# A nanobody against a MaoC family dehydratase domain

The target was the MaoC family dehydratase N-terminal domain-containing protein of *Calidifontibacillus erzurumensis*, or possibly one domain of it. The binding site spanned helices, strands and nearby loops, and mixed hydrophobic side chains with polar and charged ones.

Target sequence: MHYSSFIGKKTETVSIIIPRNIVREYAETVGLSLDIYTDVEKAREAGYPDLVLPATYPVLFWRYVKIPWLDLNLPLIHGKQSFSYNEPLVANQTYDCFIQLTDVSEKEKGNFLLQFLTHRLVITKNGDEAATATSVLILKNEKK

Starting nanobody: EVQLVESGGGLVQAGGSLRLSCVASGIGQGLLLFAWYRQPPGNERDWVATILMELTYYADSVKGRFTVSRDNAKNTLYLQMNSLEPEDTATYYCWDLFSIIWGQGTLVTVSS

The two are predicted to dock like this:
């Protein structure tokens, strides 16, 4: 697959709401105990309208987005992951999300070709960027 | 339709090792959060370990003894359990947050 021809391509934008109970389950599942992730009253005392999504949550938005240029069932290796926030994400709020392929690079290693696919997941609220998650995905193919 | 199938449980002596597997199908995505939970006889389910991308998280009771990993090509999650204790006796479940489903579980019995 010649992924470099898709650099700059964006997915369709989807609208997403994360229910409060999903935020609680996520926090437990990653071993987080802070009250702003689990206790609505404590989150409101801290100035939020509902539970705060933990900082690593945005990568899970990938499940809502169809990516026309990439089959996620391929044996992808997850490399570098980074996050950027302009504001915290909050349960029961409507966010818009899309994914963009921002870079493709290749490296030969022994008998293999490694393709590095950089995707930027962008989360907006009311047209303003709220957060991003940048993921480097790696395909390893034997040369033929 | 999402399906999670655990396997690899059995009877093992204290101090022994066991590797559990969870095969996921119907998820459509390779970049997922997967977790192991366990339910001791007569008790509630407890969180054990989670893999999120390349990040791993462990309950205090299993740190240093259990290792979670996965093979994305096979959509399979693994739990390597070492230095097993009788308190590790439980039915072990894998969990997918997005589909909010549980597998059928695999029983691990650790004898003293």
């Amino acid at each position: 697959m010649h992924y470099s021809s898709f650099i700059g391509k964006k997915t369709e934008t989807v609208s997403i709401i994360i229910p409060r109970n999903i935020v609680r389950e996520y926090a437990e599942t990653v071993g987080l105990s802070l009250d702003i992730y689990t206790d609505v009253e404590k989150a409101r005392e801290a100035g939020y309208p509902d539970l705060v999504l933990p900082a690593t949550y945005p990568v899970l938005f990938w499940r809502y987005v169809k990516i026309p240029w990439l089959d996620l069932n391929l044996p992808l290796i997850h490399g570098k992951q980074s996050f950027s926030y302009n504001e915290p994400l909050v349960a029961n709020q409507t966010y818009d999300c899309f994914i963009q392929l921002t870079d493709v690079s290749e490296k030969e290693k022994g008998n293999f070709l490694l393709q590095f696919l950089t995707h930027r997941l962008v989360i907006t609220k009311n047209g303003d960027e709220a957060a991003t998650a940048t993921s480097v995905l790696i395909l390893k193919n034997e040369k033929k | 339709e999402v399906q999670l199938v655990e396997s690899g449980g059995g009877l093992v002596q204290a101090g022994g090792s066991l590797r559990l597997s969870c095969v996921a199908s119907g998820i459509g995505q390779g970049l997922l959060l997967f977790a192991w939970y366990r339910q001791p006889p007569g008790n509630e389910r407890d969180w054990v370990a989670t893999i999120l991308m390349e990040l791993t998280y462990y309950a205090d009771s299993v740190k240093g003894r259990f290792t979670v990993s996965r093979d994305n090509a096979k959509n399979t999650l693994y739990l390597q359990m070492n230095s097993l204790e009788p308190e590790d006796t439980a039915t072990y479940y894998c969990w997918d947050l997005f589909s909010i489903i549980w597998g059928q579980g695999t029983l691990v019995t650790v004898s003293s």

All structures and outcomes here were computed predictions, and binding was never measured. Residues are numbered sequentially along each chain, without an antibody numbering scheme. Each variant was made from the best design so far and compared with it.

## CDR3 and CDR1 beside the helices

The first variant combined p.Asp96Thr and p.Leu97Trp in CDR3 and was predicted to be harmless, but brought no gain and was not kept. Binder Thr96 lost the aspartate's salt bridge to target Arg63. Binder Trp97 retained the leucine's contacts with target Ile22, Glu25 and Tyr26 and also reached Leu60. The two effects may have cancelled, or both may have been small.

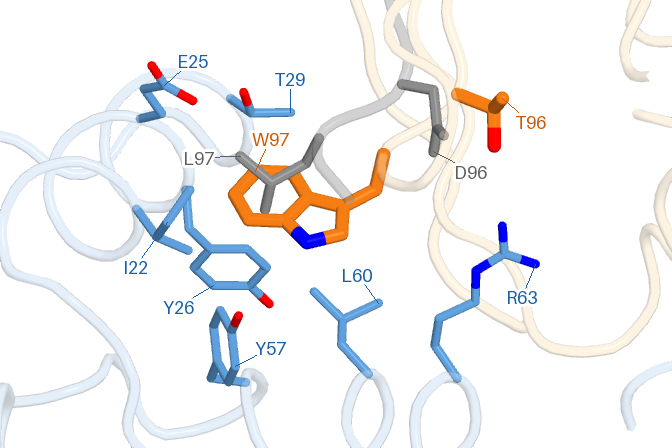
Mutations p.Asp96Thr and p.Leu97Trp, with old side chains in gray, new ones in orange and target residues, including Glu25, Tyr26, Leu60 and Arg63, in blue. Each close-up shows one of several predicted models, with close polar atoms joined by dashes; the description keeps to bonds found in a majority of the models.

Pairing p.Leu32Ile in CDR1 with p.Ile100Arg in CDR3 was predicted to be helpful, and both were carried forward. Binder Leu32 had rested against target Arg63, whereas isoleucine only grazed Val59, Arg63 and His78. Binder Ile100 had lacked a steady partner, but arginine formed a salt bridge with target Glu25. This charge pairing was a plausible source of the gain, although neither mutation was tested alone.

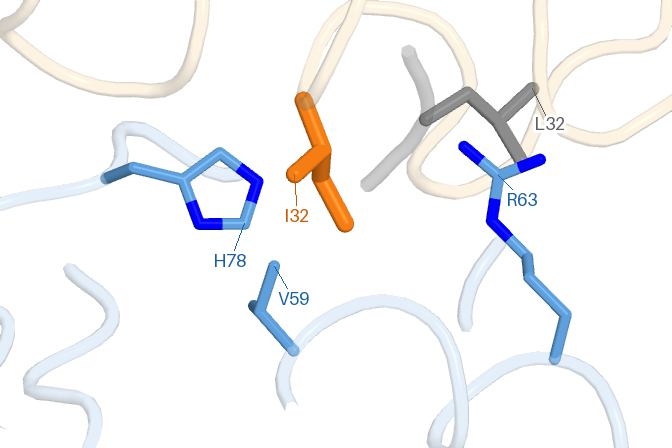
Mutation p.Leu32Ile beside target Val59, Arg63 and His78.

## CDR2 and CDR3 across the strands and helices

The CDR2 charge reversal p.Glu54Lys was predicted to be harmless, leaving the best design so far unchanged. Glutamate had skimmed the target strand from His78 to Gln81, and lysine settled against His78 and Gly79. Since opposite charges fared alike, charge probably mattered little here.

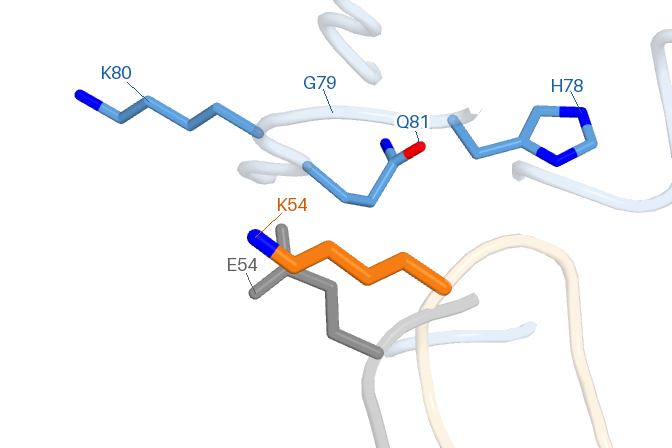
Mutation p.Glu54Lys along target His78, Gly79, Lys80 and Gln81.

Further along CDR2, p.Tyr57Gln was predicted to be very harmful and was dropped. The tyrosine had lain against target Val30, and with glutamine the nanobody could not be placed confidently. A flexible, polar amide was presumably a poor substitute for a ring covering a hydrophobic side chain.

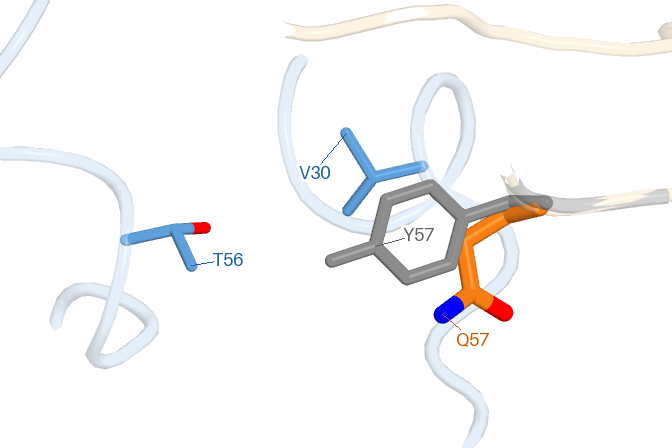
Mutation p.Tyr57Gln near target Val30 and Thr56.

In CDR3, p.Phe98Leu came out as harmless in the prediction, with no advantage, so phenylalanine stayed. Leucine preserved the contact with target Arg63 and added one with Leu60. A sizeable nonpolar side chain apparently sufficed, with or without a ring.

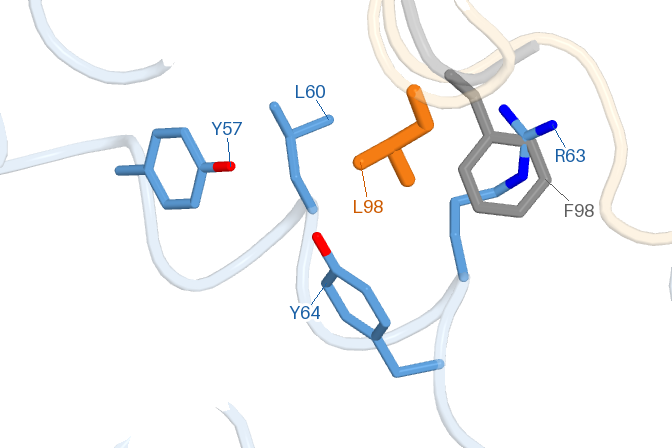
Mutation p.Phe98Leu among target Tyr57, Leu60, Arg63 and Tyr64.

The prediction for p.Thr50Ile, in CDR2, was strongly harmful, and threonine was retained. It had both touched target Thr29 and hydrogen-bonded to that residue's backbone, whereas the variant yielded no reliable binding arrangement. Isoleucine shares threonine's branching but is larger and has no hydroxyl, so the lost bond, crowding or both may have been responsible.

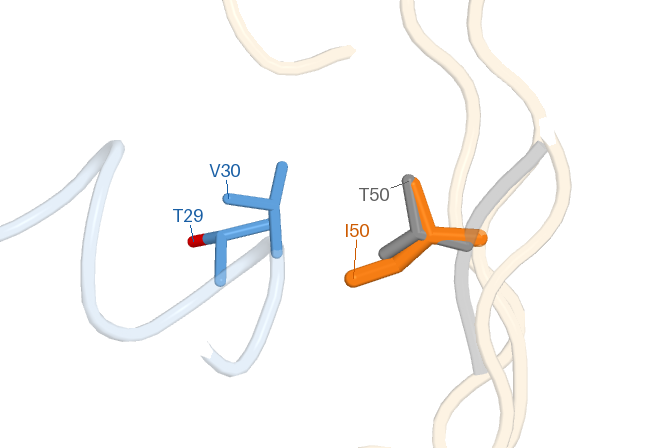
Mutation p.Thr50Ile next to target Thr29 and Val30.

Also in CDR2, p.Met53Leu was predicted to be helpful and joined the best design so far. Methionine had contacted target Val59 and His78, while leucine lay against the strand residues His78 and Gln81. Elsewhere, binder Phe98 gained contact with target Trp62 and a backbone hydrogen bond to Arg63. The shorter, branched leucine may have let the nanobody seat itself better across the site.

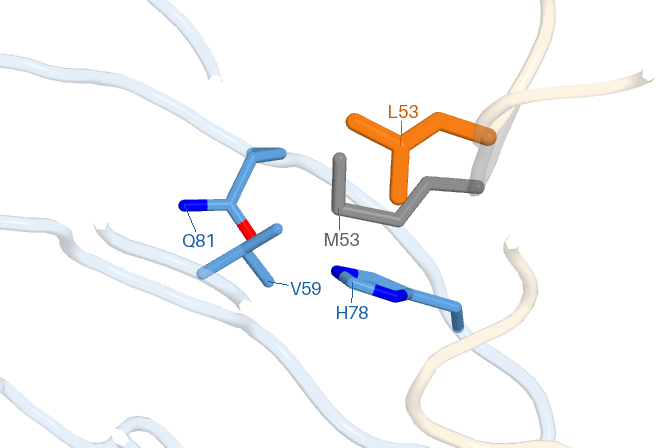
Mutation p.Met53Leu with target Val59, His78 and Gln81.

Back in CDR3, p.Phe98Gly was predicted to be harmful and was set aside. Phenylalanine now nestled against target Leu60, Trp62 and Arg63, but glycine merely brushed Arg63. A salt bridge regained between binder Asp96 and target Arg63 did not compensate. Together with the tolerated leucine, this suggested that the patch needed hydrophobic bulk.

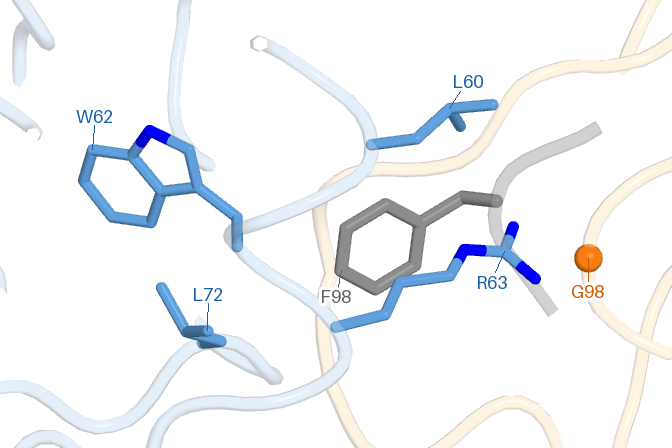
Mutation p.Phe98Gly facing target Leu60, Trp62, Arg63 and Leu72.

## CDR1 at the target loop and CDR2 at the helix

The CDR1 mutation p.Gly30Lys was predicted to be harmful and was not adopted. The glycine backbone had hydrogen-bonded to target His78 and to the backbone of Leu76, while lysine made no lasting contact. Glycine allows close approaches and backbone angles that other residues resist, which may have made those bonds possible.

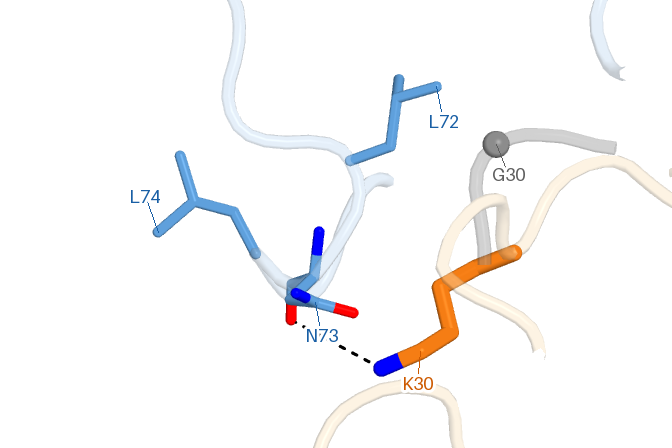
Mutation p.Gly30Lys near target Leu72, Asn73 and Leu74, with the old binder laid onto the new pose.

Nearby, p.Gly28Ala was predicted to be harmless but no improvement, so glycine remained. A backbone-to-backbone hydrogen bond with target Leu72 gave way to packing against the same residue, apparently an even trade.

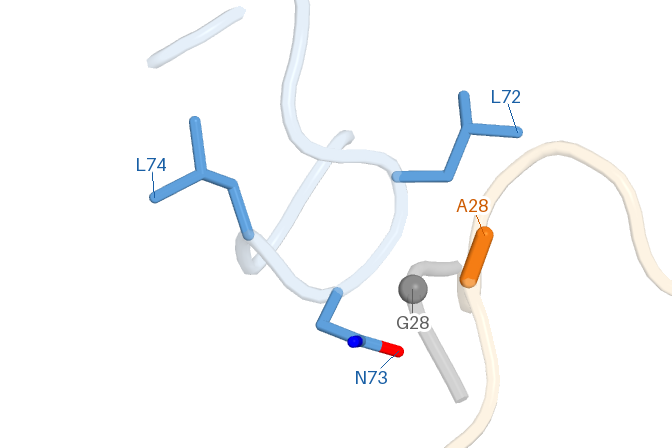
Mutation p.Gly28Ala beside target Leu72, Asn73 and Leu74.

In CDR2, the variant carrying p.Tyr57Trp was predicted to be severely harmful and was discarded. Tryptophan kept the tyrosine's contact with target Val30 and added Thr56. However, binder Gly30 lost its hydrogen bond to target His78, and binder Phe98 lost touch with target Trp62. The larger ring may have disturbed the fit elsewhere. With glutamine also faring badly, the position seemed to depend on tyrosine's particular size and shape.

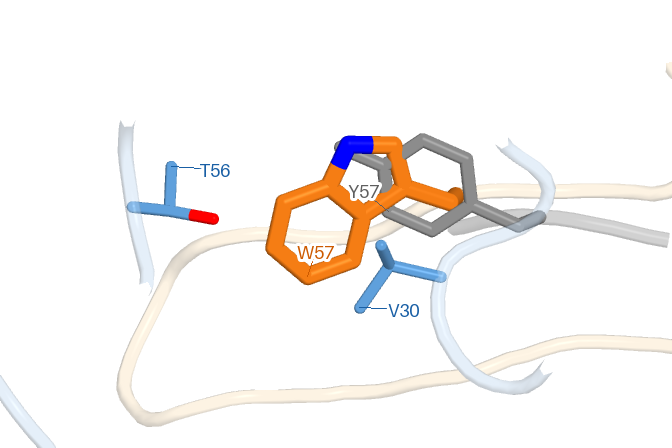
Mutation p.Tyr57Trp near target Val30 and Thr56.

## CDR1 and CDR2 between helices and strands

In CDR1, p.Gln29Tyr was predicted to be helpful and was carried forward. Glutamine had made only glancing contact with target Leu74 and Leu76, and tyrosine touched Leu76 and His78 just as lightly. Binder Trp47 regained contact with target Val30, but that had also happened in harmful variants. These contacts did not explain the gain.

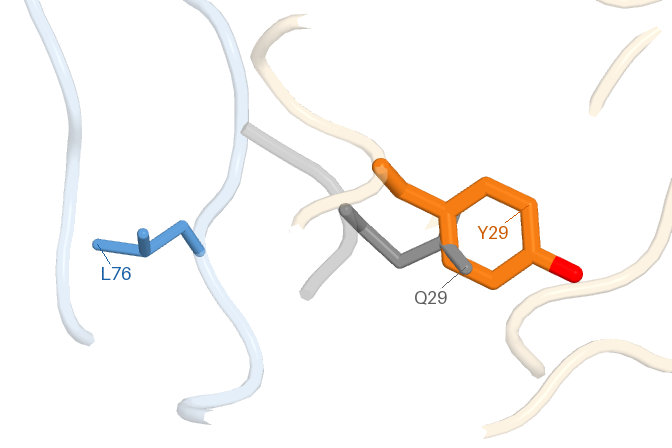
Mutation p.Gln29Tyr beside target Leu76.

Another CDR1 mutation, p.Leu33Ile, was helpful by prediction and entered the best design so far. Both isomers leaned on target Tyr26, while binder Trp95 lost a contact with target Thr29. Branching closer to the backbone may have adjusted the loop, but the contacts offered no clear reason.

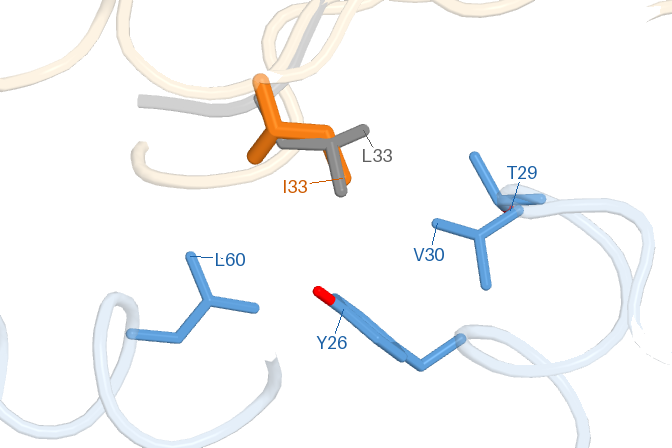
Mutation p.Leu33Ile among target Tyr26, Thr29, Val30 and Leu60.

The CDR2 mutation p.Leu53Gly was predicted to be harmful, so leucine stayed. Its packing against target His78 and Gln81 dwindled to a faint touch on His78. Binder Tyr29, which by now hydrogen-bonded to target Trp62 and the Val59 backbone, lost both bonds, while binder Leu31 moved against target Trp62, His78 and Leu137. Leucine at position 53 may therefore have both covered the strand and supported the arrangement of CDR1.

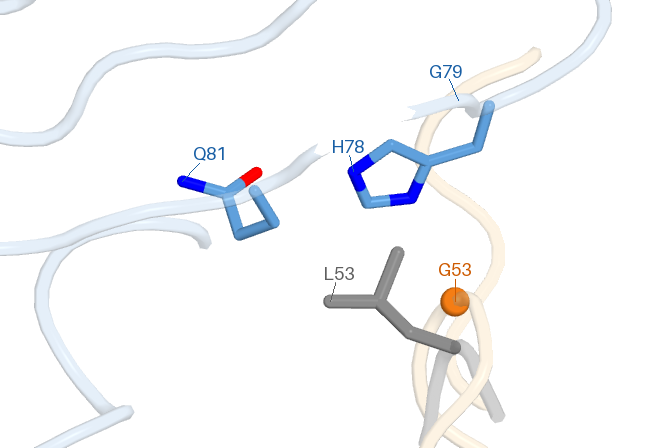
Mutation p.Leu53Gly along target His78, Gly79 and Gln81.

Within CDR1, p.Tyr29Ile was predicted to be highly harmful and was rejected. In the best design so far, tyrosine sat among target Val59, Trp62, Leu72, His78 and Leu137, hydrogen-bonding to Trp62 and the backbones of Val59 and Leu72. Isoleucine held no steady contact, and the nanobody shifted on the target. This largely hydrophobic pocket probably suited a long aromatic side chain with a polar tip.

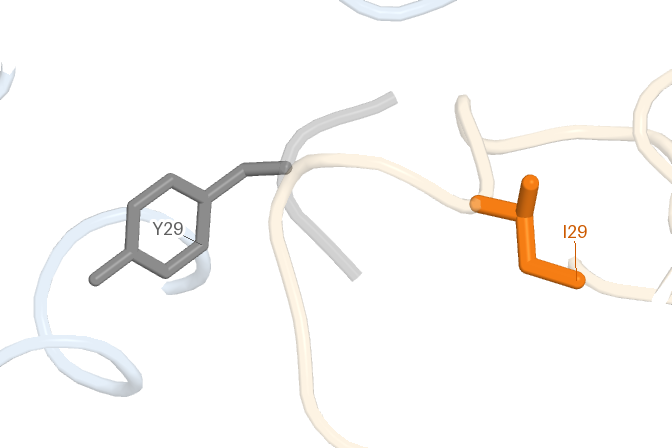
Mutation p.Tyr29Ile, with the old binder laid onto the new pose and no target residue close enough to draw.

## The whole interface

The best design overall carried p.Gln29Tyr, p.Leu32Ile, p.Leu33Ile, p.Met53Leu and p.Ile100Arg. It was predicted to be far better than the starting nanobody, and its interface was modelled with confidence.

Final nanobody: EVQLVESGGGLVQAGGSLRLSCVASGIGYGLIIFAWYRQPPGNERDWVATILLELTYYADSVKGRFTVSRDNAKNTLYLQMNSLEPEDTATYYCWDLFSRIWGQGTLVTVSS

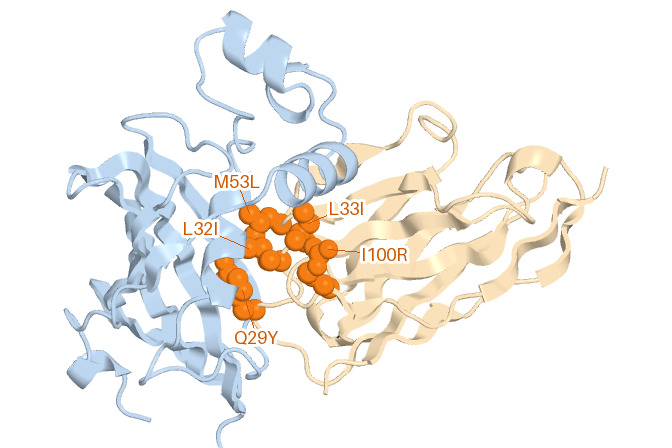
The final complex, with the target in pale blue, the binder in pale orange and side chains that differ from the start as orange spheres.

For this target, the predictions favored a binder with tyrosine at 29 in the pocket around target Trp62, leucine at 53 against target His78 and Gln81, and a bulky hydrophobic residue at 98 beside target Leu60 and Arg63. Along the helix bearing target Tyr26, Thr29 and Val30, they favored binder Ile33, the small hydrogen-bonding Thr50 and the ring of Tyr57. Binder Ile32 and Arg100 were favored as a pair, with the arginine meeting target Glu25.

Binder positions 28, 54, 96 and 97 tolerated the mutations tried without benefit. The predictions argued against lysine in place of binder Gly30 and against glycine at 53 or 98, and most strongly against isoleucine at 29 or 50 and glutamine or tryptophan at 57.